# Reading a nanobody interface on a TonB-like domain

How do you grip a surface that is so comfortable in water? Our target is a TonB C-terminal domain-containing protein from Chitinophagaceae. The site spans helices, loops and strand, with leucines and valines scattered among asparagines and charged side chains. Any polar group a binder covers gives up water and needs something in return.

Here is the target: MITLSSVTLAQKDTTIQSTADSIFQKVDLEAAFPGGNAGWRKYLENNLNAEVPAVNGARPRTYTVIIQFIVDTSGNLSDFKALTNHGFGMEQEVTRVIIKGPKWEPAIHNGRKVKAFRKQPVTFQVNRE

And here is the starting nanobody: QVQLVESGGGSVQAGGSLRLSCAASGSTSGINIMGWYRQAPGKQRELVAAITRGGSAAYADFVKGRFTISRDNAKNTVYLQMNSLKPEDTAVYYCKARRGLFDGSFTGDDYWGQGTQVTVSS

Predicted structure:
């Protein structure tokens, strides 16, 4: 296999633009909430209603919701999809919180901003009262 | 070290209104969720409503449209406005506060008030 020619070809990798808006699955640096994990944590503390599953009758246990969305090169969010289906309003609440929030920092791949998927887990703890 | 003090309970005729208050004191920094549970005789305790520091509220189906939860962050106080009360709303109402650190999961300490009686007569 021609190693250097394969690596240095002008052929775009399959995860980047052609003139179609390619959406990256894997990147060097994932899209991130402003301020990184610390910013995300503070935002969730103030805005996520952790009682949503309990108020809707979820049994006591830990639930992890995963929401996928696209972050474009300007930090705009789109194409929200729940990858879990625990119900009890959890997926809707996480999606609401992400939509309500600020723009995200775009993903970086090969030194430039790219449009990419982001999968964001959020965990609810439903306690026995 | 969080103390929750409930007030505003009492007796009312069906169709009437009551407003519950719960003031948190002590080490209140980091309290991010406040809300109300209720327990009627012979029944399991159930969540009525909860509200975040940012003002996002959630309600149990049985009280939507009749009850409104609100919060004054400066006073660390949560309120439950209860309108169109029914005899089925008779219960002890408990304030709950939750402090938690968020690092990709929601964990923390729960604090409970002593409860305040609400009685709705027909």
């Amino acid at each position: 296999m021609i190693t250097l020619s394969s690596v240095t070809l002008a052929q775009k990798d399959t995860t980047i633009q052609s003139t179609a808006d390619s959406i990256f699955q894997k990147v060097d640096l994932e899209a991130a909430f402003p301020g990184g994990n610390a910013g995300w944590r503070k935002y969730l503390e103030n805005n996520l209603n952790a009682e949503v599953p309990a108020v809707n009758g979820a049994r006591p246990r830990t639930y992890t919701v995963i929401i996928q969305f696209i972050v474009d090169t300007s930090g705009n969010l789109s194409d929200f999809k729940a990858l879990t289906n625990h119900g009890f309003g959890m997926e809707q609440e996480v999606t609401r919180v992400i939509i309500k929030g600020p723009k995200w920092e775009p993903a970086i791949h090969n030194g430039r901003k790219v449009k990419a998927f982001r999968k964001q887990p959020v965990t609810f703890q439903v306690n026995r009262e | 070290q969080v103390q929750l003090v409930e007030s505003g309970g009492g007796s009312v005729q069906a169709g009437g209104s009551l407003r519950l208050s719960c003031a948190a004191s002590g080490s209140t920094s980091g309290i991010n969720i406040m809300g109300w549970y209720r327990q009627a005789p012979g029944k399991q305790r159930e969540l009525v409503a909860a509200i975040t520091r940012g003002g996002s509220a959630a309600y149990a189906d049985f009280v939507k449209g009749r009850f409104t939860i609100s919060r004054d962050n400066a006073k660390n106080t949560v309120y439950l406005q209860m309108n169109s009360l029914k005899p089925e709303d008779t219960a002890v109402y408990y304030c709950k506060a939750r402090r938690g650190l968020f690092d990709g999961s929601f964990t923390g300490d729960d604090y409970w008030g002593q409860g305040t009686q609400v009685t709705v007569s027909s």

Residues are numbered sequentially along each chain, without an antibody numbering scheme. Every structure and effect you will see is predicted, and no binding has been measured. Each variant carries one or two script-chosen swaps in the binder and is compared with the reference, the best design so far.

## The CDR3 loop

We begin with R98Y. The binder's R98 hydrogen-bonds to the backbone of target Q125. If this swap is built in, the target is predicted to find the binder a far looser partner, so we keep the starting design. No reliable pose emerges. Tyrosine lacks arginine's charge and flexible reach, which may matter near the acidic target E51.

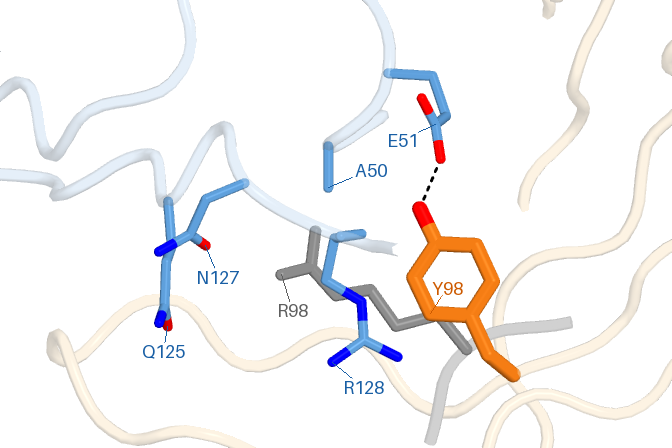
R98Y near target E51 and Q125, with the old side chain gray, the new one orange and target residues blue. Only one of the repeated predictions is pictured each time, with dashes for its possible hydrogen bonds; only those that persist from model to model count as bonds in the text.

Next is G100L, at a glycine that only grazes target E45. This swap is expected to raise affinity greatly, and it becomes the reference. The leucine merely brushes target E45 and A50, but the surroundings shift: binder R98 settles against target E51, binder F106 meets target T123, and binder K96 loses its salt bridge to E51. Since leucine is less flexible than glycine, I would infer that it helps shape the loop.

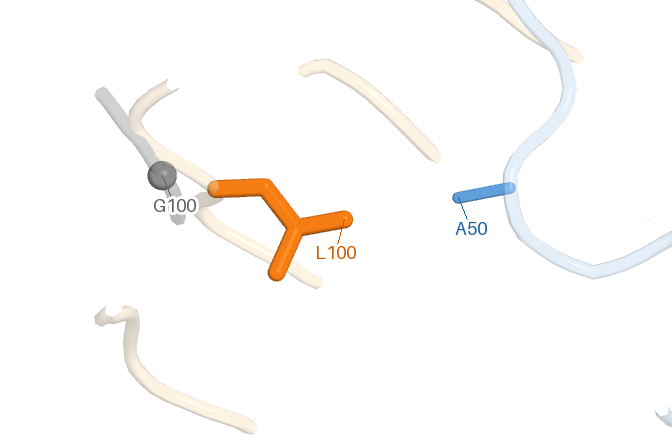
G100L beside target A50.

Now take L100F with F106I. L100 brushes target E45 and A50, while F106 rests on target T123. With this pair included, the binder is predicted to fall far short of the reference. F100 only skims target E45, and I106 lies against target F124. Binder K96 regains target E51 as R98 leaves it, and binder F102 reaches target R41. The loop seems to seat differently, though we cannot blame either swap alone.

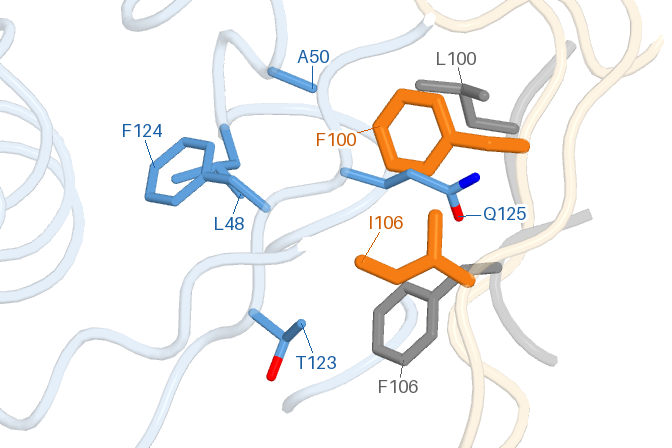
L100F and F106I with target L48, A50, T123, F124 and Q125.

F102K replaces a ring lying against target L44, E45 and L48. In the model, this swap strongly disfavors binding, and we drop it. There is no dependable pose to inspect, but a charged lysine is probably a poor cover for those leucines.

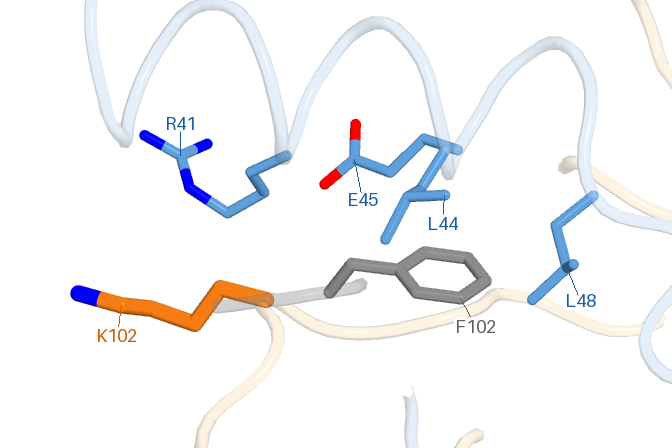
F102K near target R41, L44, E45 and L48.

## CDR2 and the loops beside it

Consider S56A. The serine hydrogen-bonds to target R96, and its backbone bonds to target N49. The prediction to note here is improved affinity, so A56 joins the reference. The backbone bond survives, while the bond to target R96 goes. Perhaps the hydroxyl never repaid the cost of leaving water.

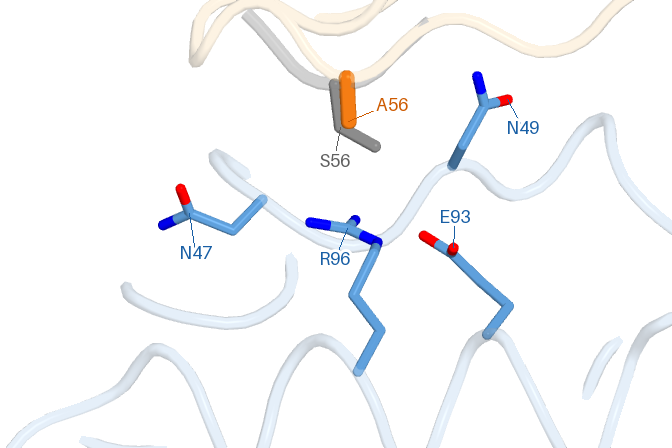
S56A with target N47, N49, E93 and R96.

I33R comes paired with F102Y. I33, in CDR1, sits against target A50 and E51, and F102 against target R41, L44 and E45. Build these in, and the target should, by prediction, find a much looser partner. The reference stays. No convincing pose forms. Both swaps add polarity to nonpolar contacts, and either could be responsible.

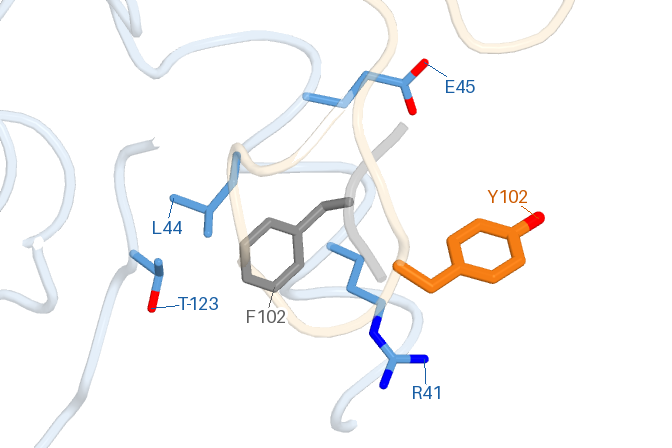
F102Y, from the pair, near target R41, L44, E45 and T123.

Then we have Y59R with L101M. Y59 grazes target V55 and N56, and L101 grazes target E45. The pair is expected to leave affinity about intact, and is not carried forward. The new side chains make the same glancing contacts, while binder F106 picks up target A50. Both positions appear peripheral enough to accept these changes.

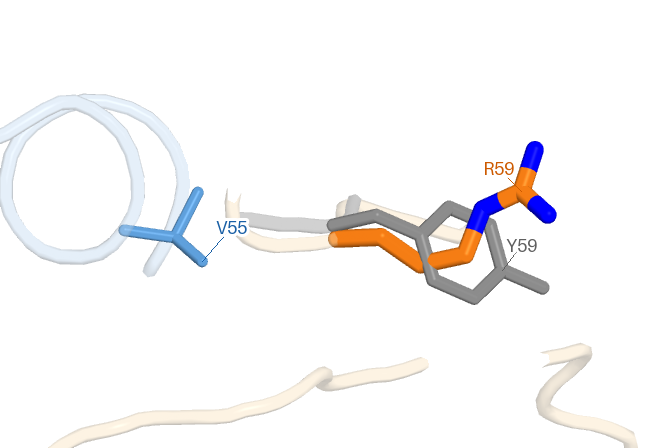
Y59R, from the pair, beside target V55.

## Back to CDR3

F106Y adds a hydroxyl to a ring that, in this reference, lies against target L44 and L48. As long as it is included, the binder is predicted to underperform the reference. The tyrosine only skims target T123 and Q125, and binder F102 loses touch with target E45. A plausible reading is that the hydroxyl suits a seat beside leucines poorly.

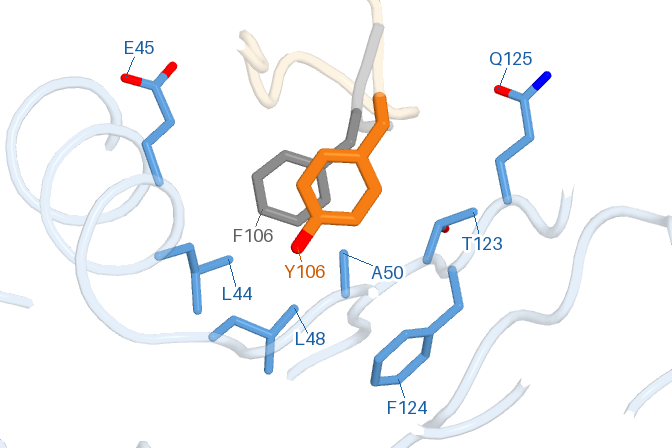
F106Y with target L44, L48, T123 and Q125.

Now combine L100Y and F102Q. L100 lightly touches target E45 and A50, and F102 covers target R41, L44 and E45. Together these swaps heavily disfavor binding in the model, and we keep neither. Y100 leans on target E45, while Q102 makes a backbone hydrogen bond to target R41. Those contacts probably cannot replace the lost ring, although the tyrosine may contribute to the drop too.

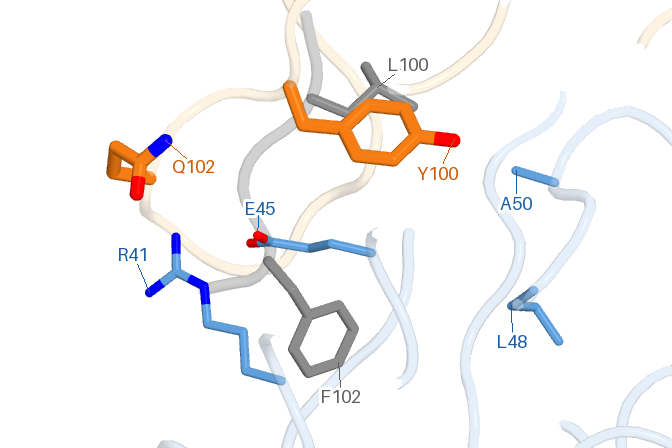
L100Y and F102Q near target R41, E45, L48 and A50, with the old binder laid onto the new pose.

What about F102E, putting an acid where the ring meets target R41, L44 and E45? Predicted affinity weakens sharply, and the reference stands. No trustworthy pose appears. Glutamate might have paired with target R41, but it would also face E45 and leucine. With both charges faring badly here, the need seems to be for nonpolar surface.

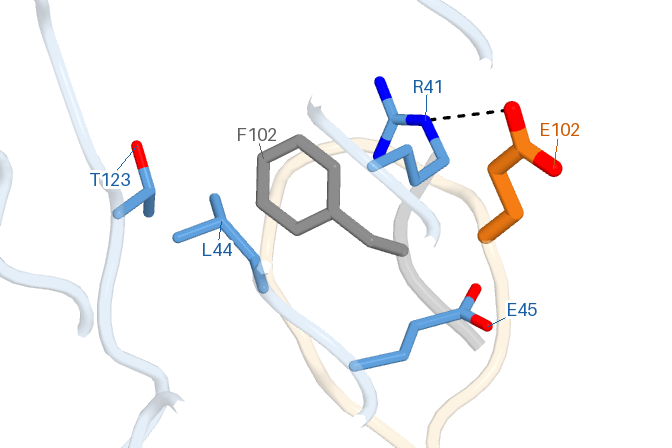
F102E near target R41, L44, E45 and T123.

## Around the target's asparagines

Here are N32Y and A50H. Binder N32 hydrogen-bonds to the backbone of target E45. Binder A50 makes a backbone bond to target N49 and touches target E51. If both are engineered in, we expect a far looser partner for the target, so we set them aside. The model finds no settled pose. Larger rings may crowd this close approach, but their effects cannot be separated.

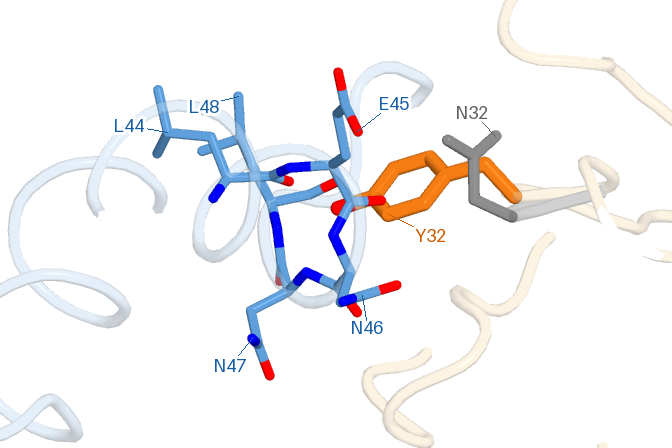
N32Y, from the pair, near target L44 through L48, with the variant laid onto the earlier design's pose.

T52S arrives with Y59I. T52 rests on target N49, and Y59 grazes target V55 and N56. This pair is expected to raise affinity, and both swaps enter the reference. S52 keeps its contact with N49 and hydrogen-bonds to the backbone of target N47, while I59 just brushes V55. Binder I33 now meets target N49, and binder A58 meets target V55. Smaller side chains may let CDR2 settle closer, though the credit belongs to the pair.

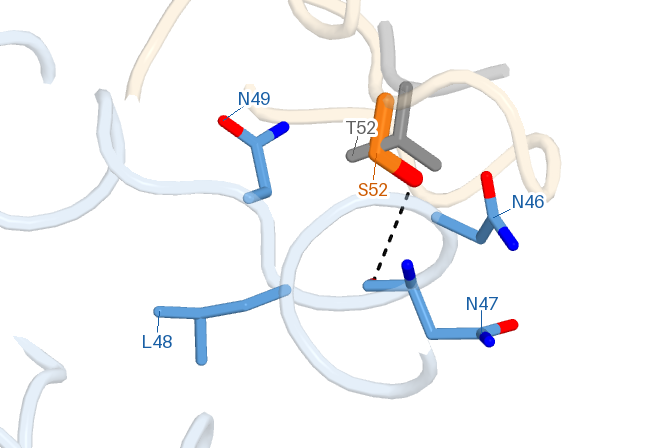
T52S, from the pair, with target N46, N47, L48 and N49.

## The aromatic side chains of CDR3

We try F102K on this new background, where the ring touches target R41, L44, E45 and L48. With lysine included, the binder is predicted to trail the reference badly, and we discard it. K102 holds no stable contact with the target. Binder K96, L100 and T107 gain contacts with target E51, E45 and Q125 respectively, but these apparently cannot make up for the ring.

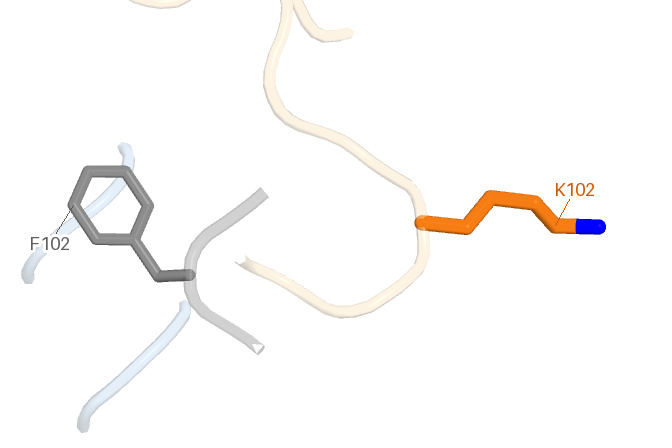
F102K with the old binder laid onto the new pose, and no target residue close enough to draw.

Next, I33R with F106S. I33 lies against target N49 and E51, and F106 against target T123. These swaps strongly disfavor binding in the prediction, so the reference holds. No credible pose results. Arginine may be too bulky despite the nearby acid, or serine too small to replace the ring; we never see either alone.

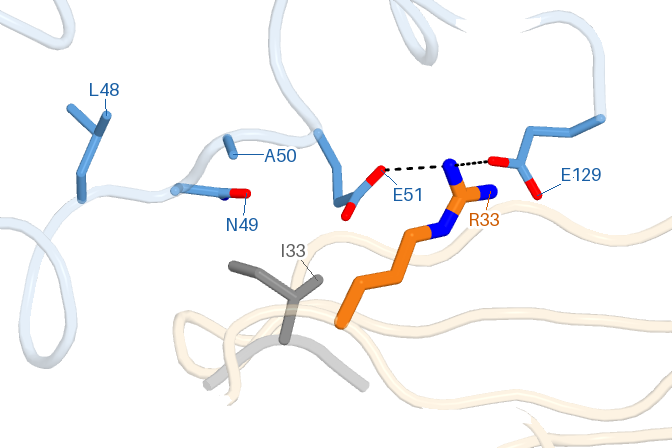
I33R, from the pair, near target L48, N49, A50, E51 and E129.

We return to F106Y, with the ring now resting on target T123. Note that predicted affinity stays about as it is, and we retain phenylalanine. Y106 keeps the T123 contact, and binder F102 gains a backbone hydrogen bond to target R41. The hydroxyl seems tolerable when the ring starts beside threonine and costly when it starts beside leucines.

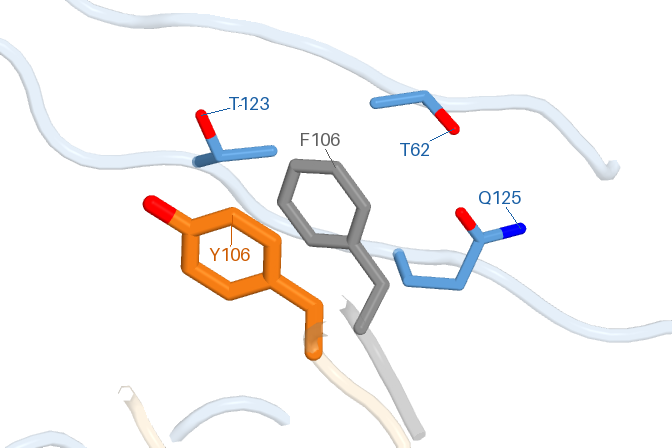
F106Y with target T62, T123 and Q125.

## What this target asks for

The best design carries G100L, S56A, T52S and Y59I. It is predicted to bind far better than the start, with a confidently modelled interface.

Its sequence is: QVQLVESGGGSVQAGGSLRLSCAASGSTSGINIMGWYRQAPGKQRELVAAISRGGAAAIADFVKGRFTISRDNAKNTVYLQMNSLKPEDTAVYYCKARRLLFDGSFTGDDYWGQGTQVTVSS

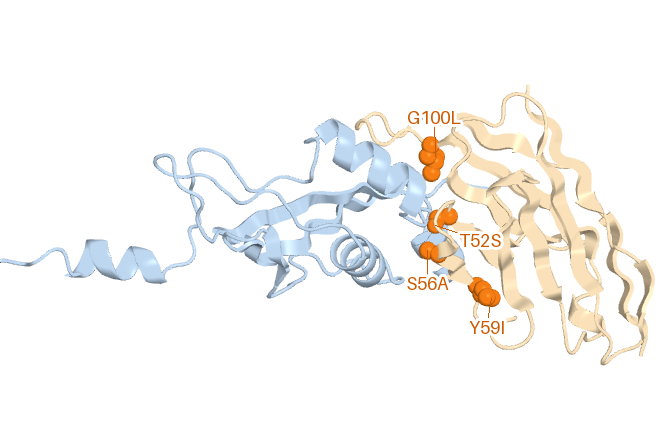
The whole final complex, with the target pale blue, the binder pale orange and side chains that differ from the start as orange spheres.

Above all, the predictions favor phenylalanine at binder position 102, covering target L44 and L48 and reaching R41 and E45. They favor leucine over glycine at 100, and arginine at 98. In the final model, binder R98 forms a salt bridge with target E51, and binder K96 forms one with target E129. Binder D110 also sits near E129, a possible repulsion that remains untested.

In CDR2, the predictions favor small side chains, with alanine at 56 and serine at 52, the latter tested only alongside I59. This loop hydrogen-bonds to target N46, N47 and N49, largely through backbone atoms. Nonpolar contacts complete the interface: binder I33 on target N49 and E51, binder L47 and A58 on target V55, and binder F106 on target T123.

The predictions argue against charge at 102 and tyrosine at 98, and tyrosine at 106 brings no gain. Be wary of arginine at 33 and of rings at 32, 50 or 100, though that evidence comes only from paired swaps.